Shaping a minibinder against DNA topoisomerase IV

The surface covered by the binder, on DNA topoisomerase IV from Flavobacterium, consists mostly of β-strands, bordered by loops and a short helix. Aromatic and aliphatic side chains lie among charged ones. The binder is a helical protein of 87 residues.

Target sequence, possibly a single domain: MNYEITKNNKQLKKYFYFLTTVTLVSCYNQERSCKDFKTGKFTSETTVEGKKFTSAFERNDSIQIENYNAVIDTFSIRWINDCEYILENVKPKNRNEKKAVHVKILNTKDLKYNFEYSFVGDAKKQFGSVTKQE

Starting binder: GKKEKALKVLVEELADKLLGAMSVKVFALTVGEIKDILEDDDEELKEAIYEFILEVYEDIAESKGEDELDEEEAEKVYKKVMKAYNE

Predicted structure:
Amino acid sequence: MNYEITKNNKQLKKYFYFLTTVTLVSCYNQERSCKDFKTGKFTSETTVEGKKFTSAFERNDSIQIENYNAVIDTFSIRWINDCEYILENVKPKNRNEKKAVHVKILNTKDLKYNFEYSFVGDAKKQFGSVTKQE
Amino acid sequence: GKKEKALKVLVEELADKLLGAMSVKVFALTVGEIKDILEDDDEELKEAIYEFILEVYEDIAESKGEDELDEEEAEKVYKKVMKAYNE
């Protein structure tokens, strides 16, 4: 009776300790992976109807400066969590440049992440990838 | 199909016009909205394509401080897209 209860408690503590460790590692890895892309210099790719569009950009805590075919656009960037952000053009020249874009990082590996994007408030999504420069 | 051929031409013709008209992400999302128009609704699809071409050329004109869009260039793009659609 007491021996059986004591043995079960030791297994439960060991099992609980194992579960806690696994949980912490998973949370730490997820958070750290997206955090590696918060600032730096990058390239971005998205494919639209079979055509690849490539941009270069530099990002800090509040600003993302993009270059597409020698055209410079400056965006405000606001992170709503570690892996999701909002882009808004800071000086839009027309109505389409006023539209805000929500970006969600889907996965990360090494210096790359894959993302989805949509207009803020819209469920329709497109996809792209980012590579961080050294 | 016909929609995909037309949208490919649309993207190819407008890709260089993005110089000041809109960001690549906004362009991609707008093309995606047009792609969601059902193929059974030819009139809605053709109208959406035409209106988008006009929006791009209106945005180009606005970015340059011009009062009027270049309707002749917009019509040329539309005709190319419709040629691909009808093939």

All structures and outcomes here are computational predictions, so each effect on binding is computed rather than measured in an experiment. Each round mutates the binder and is compared with the best design so far, which is replaced only by a design that ranks higher.

Round 1. What follows from Glu4→Trp/Leu29→Val, in the first and second helices? Result: The design ranks lower. Leu29 lies against target Val101, Tyr117, Ser118, Phe119 and Gln126, whereas valine no longer reaches Val101 or Gln126. Trp4 gives up a faint contact with target Glu49. The shorter side chain at 29 is the likelier cause.

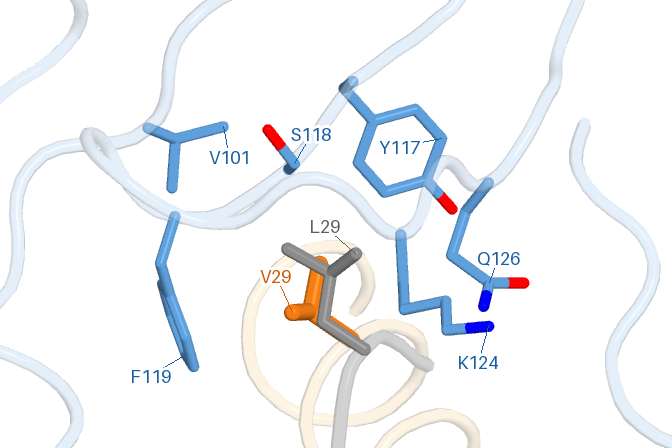
Leu29→Val near target Val101, Tyr117, Phe119 and Gln126, with the old side chain gray, the new one orange and target residues blue. These views use one predicted model apiece and draw its polar contacts as dashes; the text counts only contacts that most of the models share.

Round 2. How does Leu29→Ala/Glu55→Thr, in the second and third helices, compare? Result: It ranks far lower. Ala29 retains only target Ser118 and Phe119, while Thr55 meets target Asn94. Despite the accompanying mutations, both rounds suggest that this partly aromatic patch needs leucine's reach.

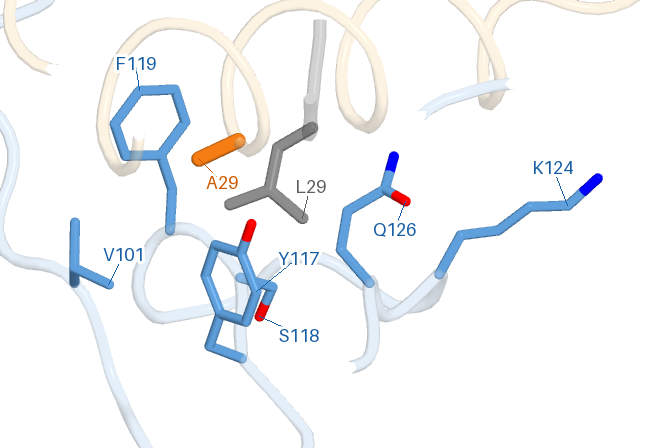
Leu29→Ala near target Val101, Tyr117 and Phe119.

Round 3. What does Ala15→Val/Asp59→Asn do in the first and third helices? Result: The pair is computed to be unfavorable. Val15 still touches target Lys51 and Phe53, and Asn59 still touches target Asn94, but binder Val11 loses target Val48. Added bulk at 15 may displace the helix, or the lost charge at 59 may matter.

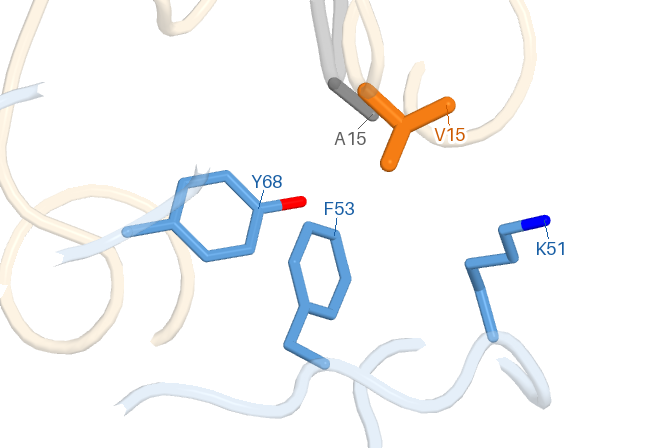
Ala15→Val beside target Lys51, Phe53 and Tyr68.

Round 4. How does the second helix take Lys25→Arg/Ala28→Pro? Result: The design ranks much lower. Arg25 preserves the salt bridge to target Glu66 and adds hydrogen bonds, but leaves target Leu87 and Phe115. Pro28 moves from target Tyr117 to Thr46 and Val48, and binder Leu18 loses target Phe53 and Tyr68. Proline lacks the amide hydrogen needed within a helix and may distort this one.

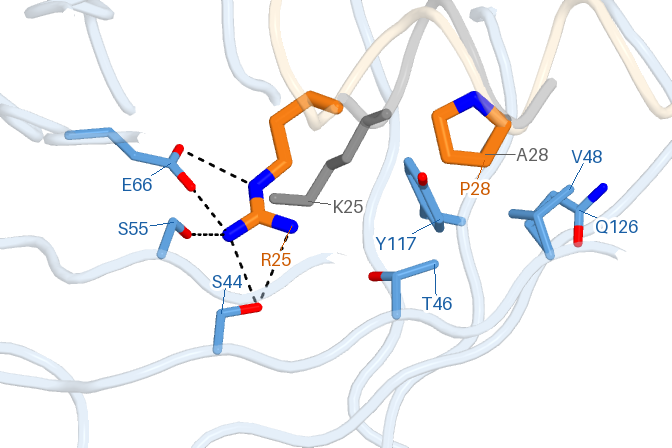
Lys25→Arg/Ala28→Pro near target Thr46, Val48, Glu66 and Tyr117.

Round 5. What comes of Asp16→Asn/Glu55→Trp, in the first and third helices? Result: The ranking is essentially unchanged. Position 16 stays clear of the target. Trp55 rests against target Arg95, which glutamate only grazed, but the added contact brings no evident net benefit.

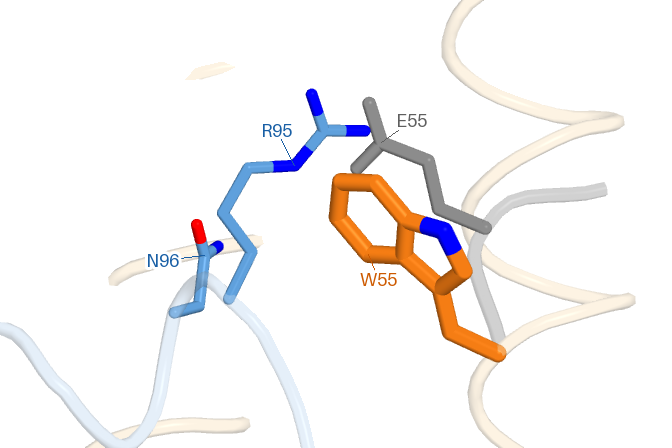
Glu55→Trp beside target Arg95 and Asn96.

Round 6. What happens with Val11→Asn/Gly20→Asn, in the first helix and the following loop? Result: This is computed to be unfavorable. Val11 nestles among target Val48, Glu49, Lys51 and Phe53, while Asn11 merely brushes Glu49. Binder Ala15 and Leu18 also lose target Phe53. A polar amide probably suits this patch poorly, though replacing the flexible glycine could contribute.

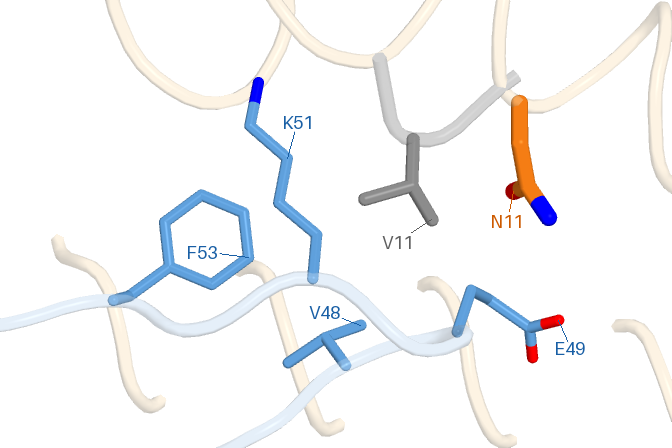
Val11→Asn near target Val48, Glu49, Lys51 and Phe53.

Round 7. How does Ala21→Ser/Val24→Pro fare early in the second helix? Result: It ranks about level. Ser21 keeps the backbone hydrogen bond to target Asn94, and Pro24 covers target Phe53 and Tyr68 as valine did. Proline is compact and nonpolar, and is usually easier to accommodate near the start of a helix.

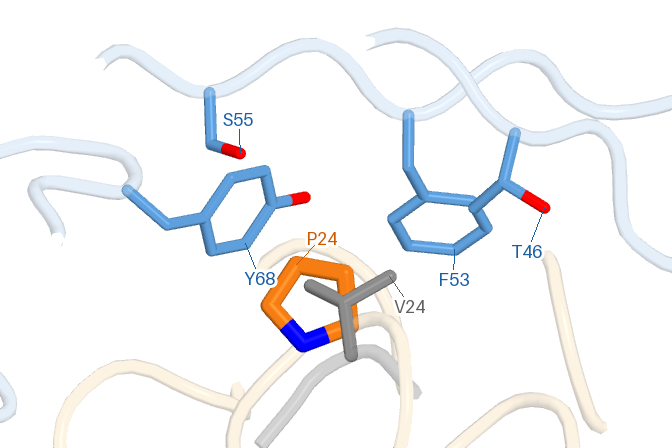
Val24→Pro beside target Phe53 and Tyr68.

Round 8. What is the effect of Ala21→Ser/Lys25→Arg in that helix? Result: The design ranks higher and becomes the best design so far. Ser21 trades its backbone bond to target Asn94 for a hydrogen bond to target Glu66. Arg25 keeps the Glu66 salt bridge and the Tyr117 contact, exchanging target Leu87 and Phe115 for Val101. Binder Met22 gains target Phe75, Lys99 and Val101. Paired polar partners for Glu66 plausibly help, although neither mutation is tested alone. Both are carried forward.

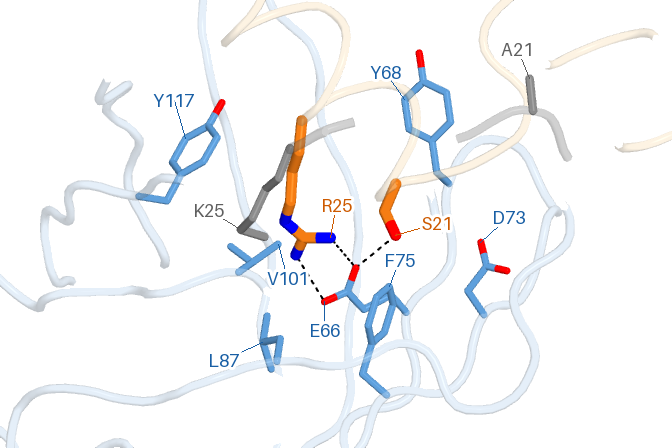
Ala21→Ser/Lys25→Arg near target Glu66, Val101 and Tyr117.

Round 9. Where does Val26→Leu/Asp36→Pro, both in the second helix, place the design? Result: It ranks lower. Leu26 touches target Asn96 and Phe119 just as valine does. Pro36 abandons the salt bridge to target Lys124, and binder Gly32 loses its backbone bond to that lysine. Weaker anchoring there could explain the drop.

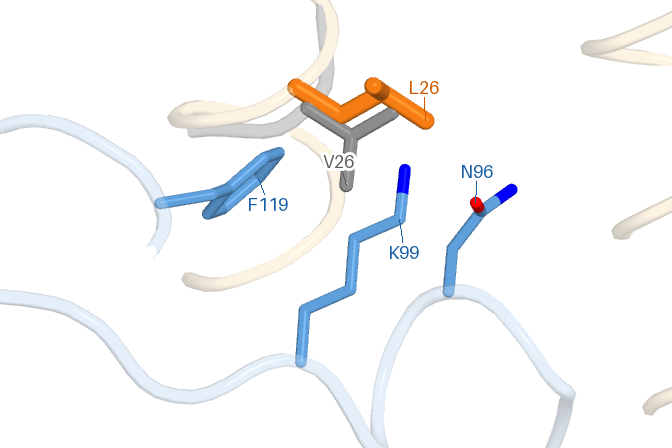
Val26→Leu beside target Asn96 and Phe119.

Round 10. What about Gly32→Trp/Asp59→Leu, in the second and third helices? Result: The calculation finds it unfavorable. Trp32 leans on target Lys124 and Gln126 but forfeits the backbone bond to Lys124. Leu59 stays beside target Asn94 and Asn96 and reaches Arg95, yet loses aspartate's hydrogen bond to Asn96. Extra bulk apparently fails to repay the lost polar bonds.

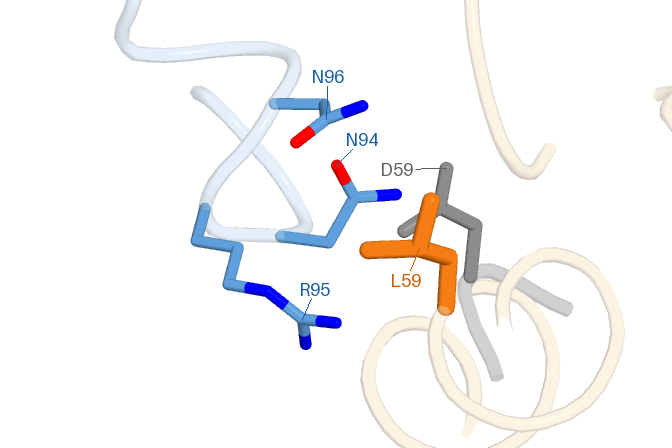
Asp59→Leu beside target Asn94, Arg95 and Asn96.

Round 11. How does Leu7→Ile/Glu33→Asp affect the first two helices? Result: The design ranks far lower. Ile7 retains target Glu49. Asp33 gains a salt bridge to target Lys124 but sits near the like charge of target Asp122. Binder Ser21 loses target Glu66, and binder Met22 loses target Phe75. These shifts may contribute, though the local contacts hardly explain so large a fall.

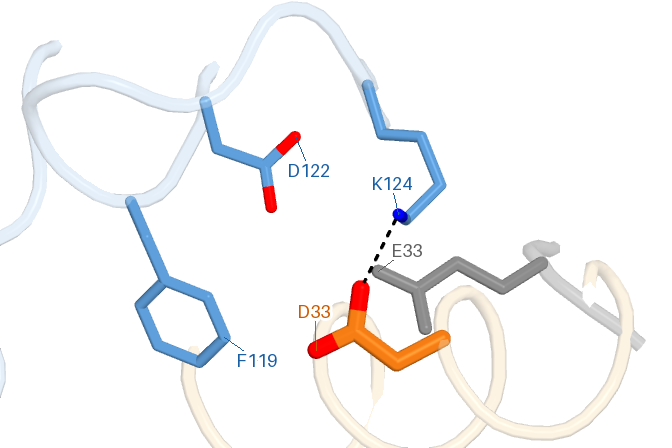
Glu33→Asp near target Asp122 and Lys124.

Round 12. What does Ala15→Val/Val24→Met bring to the same helices? Result: It is computed to be strongly unfavorable. Val15 keeps target Lys51 and Phe53, and Met24 keeps target Phe53 and Tyr68. However, binder Val11 and Leu18 come away from Phe53, and binder Ser21 loses its bond to target Glu66. As in round 3, larger side chains may crowd a close fit.

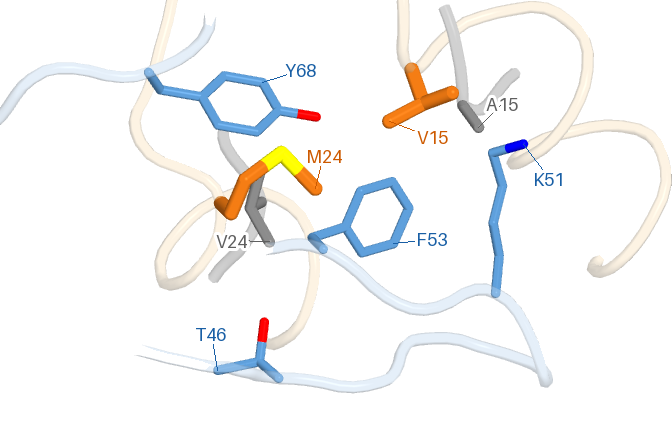
Ala15→Val/Val24→Met around target Lys51, Phe53 and Tyr68.

Round 13. How does Ser23→Tyr/Val31→Met play out in the second helix? Result: It ranks higher, and both mutations join the best design so far. Ser23 only skimmed target Glu97, whereas Tyr23 lies against target Asn94. Met31 keeps valine's contact with target Val48. Binder Ser21 and Met22 gain backbone hydrogen bonds to target Asp73, and binder Ser63 reaches target Lys93. Some nonpolar contacts vanish, but the helix may be better seated overall.

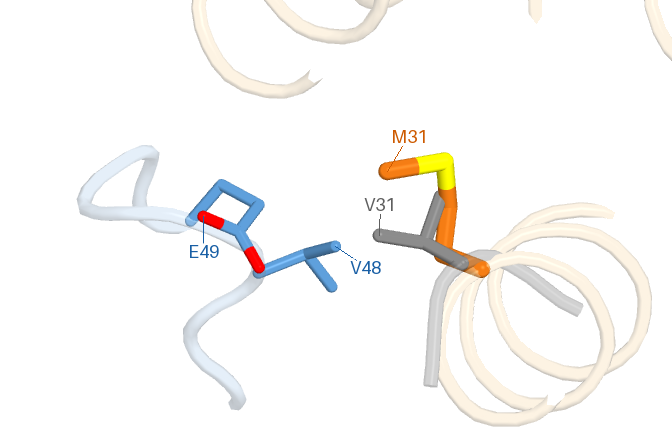
Val31→Met beside target Val48 and Glu49.

Round 14. What follows from Leu19→Glu/Val26→Ile, in the loop and second helix? Result: The design ranks much lower. Glu19 loses leucine's backbone bond to target Lys93 and hovers near target Asp73 and Glu97, which may repel it. The binder's backbone bonds to Asp73 disappear too. Ile26 keeps target Asn96 and Phe119.

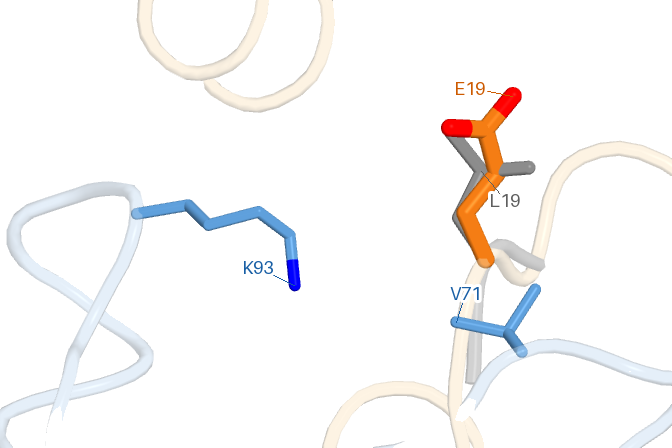
Leu19→Glu near target Val71 and Lys93.

Round 15. What does Tyr23→Ala/Thr30→Trp do in the second helix? Result: The pair is computed to be unfavorable. Ala23 lets go of target Asn94, while Trp30 reaches target Asn96, which threonine did not steadily touch. Binder Glu55 loses its hydrogen bond to that asparagine. This fits a useful role for the tyrosine ring, though tryptophan may also intrude.

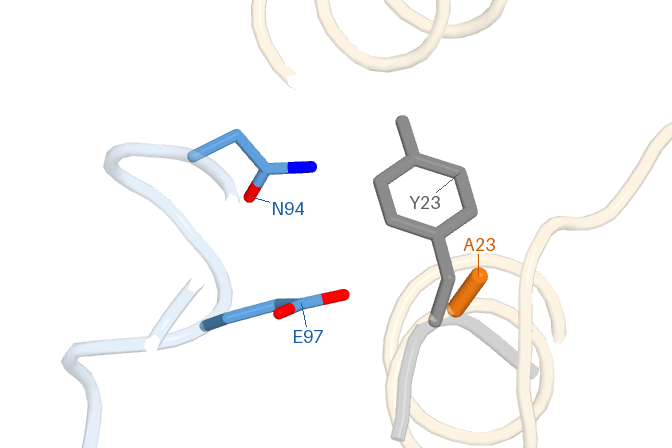
Tyr23→Ala near target Asn94 and Glu97.

Round 16. How does Leu18→Arg/Glu58→Pro fare in the loop and third helix? Result: It ranks far lower. Arg18 leaves target Phe53 and only grazes Val71. Pro58 removes a salt bridge to target Arg95 and may disturb its helix. The backbone bonds to target Asp73 and Lys93 also go. Either mutation could be responsible.

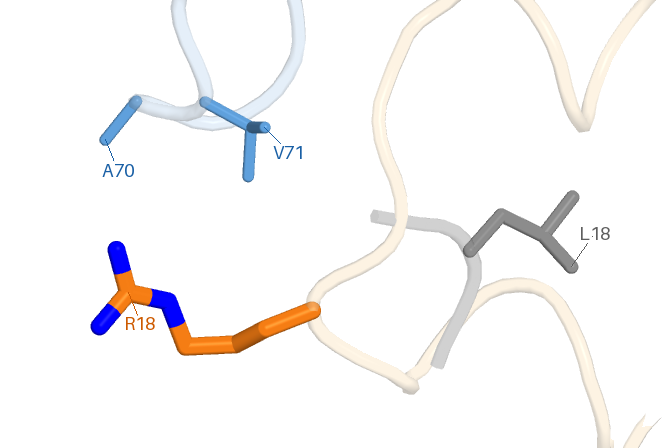
Leu18→Arg near target Ala70 and Val71, with the old binder laid onto the new pose.

Round 17. What comes of Leu19→Ser/Val26→Ile, in the loop and second helix? Result: The design ranks lower. Ser19 preserves the backbone bond to target Lys93, and Ile26 retains target Asn96 and Phe119, so the contacts leave the decline unexplained. The milder fall than in round 14 suggests that position 19 tolerates serine better than a negative charge.

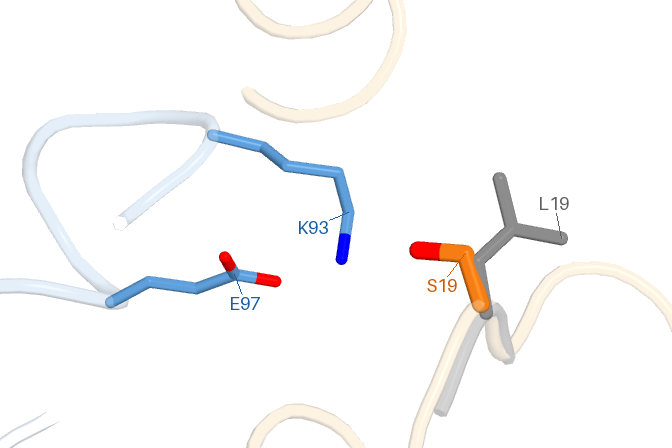
Leu19→Ser near target Lys93 and Glu97.

Round 18. What is the effect of Val26→Ile/Glu51→Lys, in the second and third helices? Result: It is computed to be unfavorable. Ile26 keeps valine's partners, and binder position 51 has no steady target contact with either charge. Nevertheless, the backbone bonds to target Asp73 and Lys93 are lost, so the effect may be indirect.

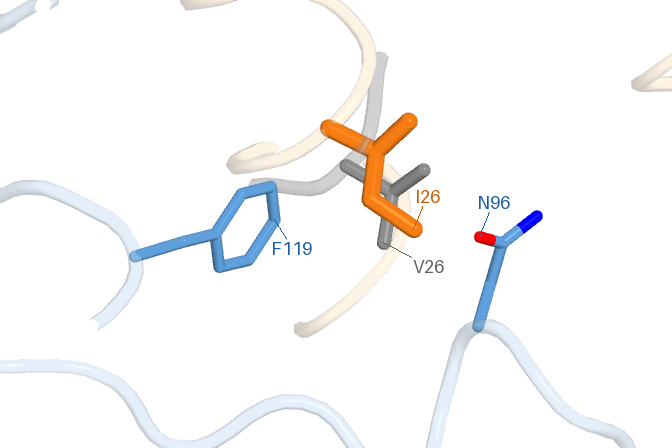
Val26→Ile beside target Asn96 and Phe119.

Round 19. How does Val26→Ile/Lys35→Arg compare, both in the second helix? Result: The ranking barely moves. Ile26 adds target Glu97 to its neighbors, Arg35 maintains the salt bridge to target Glu49, and binder Tyr23 loses target Asn94. Isoleucine can evidently be accommodated, so the earlier declines may owe more to its companion mutations.

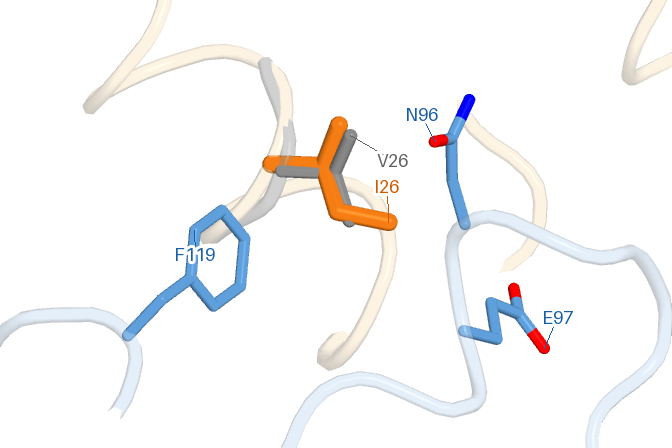
Val26→Ile near target Asn96, Glu97 and Phe119.

The best design overall comes from round 13 and carries Ala21→Ser/Ser23→Tyr/Lys25→Arg/Val31→Met. It ranks far higher than the start, and its interface is predicted with confidence.

Final binder: GKKEKALKVLVEELADKLLGSMYVRVFALTMGEIKDILEDDDEELKEAIYEFILEVYEDIAESKGEDELDEEEAEKVYKKVMKAYNE

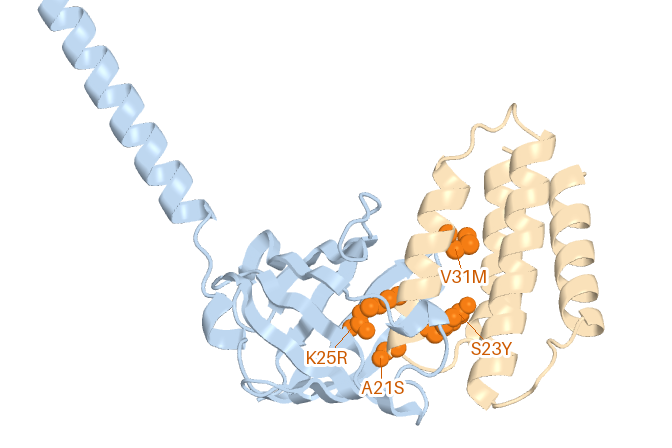
The final complex, with the target pale blue, the binder pale orange and side chains that differ from the start as orange spheres.

What does this target want from a binder? Since the mutations come in pairs, individual preferences remain inferences. The predictions favor a full-length leucine at binder position 29 against target Tyr117 and Phe119, and a close nonpolar fit around target Phe53 from binder Val11, Ala15, Leu18 and a compact residue at 24. They favor binder Ser21 and Arg25 together at target Glu66, with the start of the second helix bonded to target Asp73. Binder Met22 beside target Phe75, Tyr23 beside target Asn94 and Met31 beside target Val48 complete the nonpolar cover.

At the edges, the predictions favor keeping a positive charge at binder 35 for target Glu49, and acidic residues at binder 36, 58 and 59 for target Lys124, Arg95 and Asn96, respectively. They argue against shortening 29, enlarging 15 or 32, placing polar or charged side chains at 11, 18 or 19, and introducing proline beyond the first turn of a helix.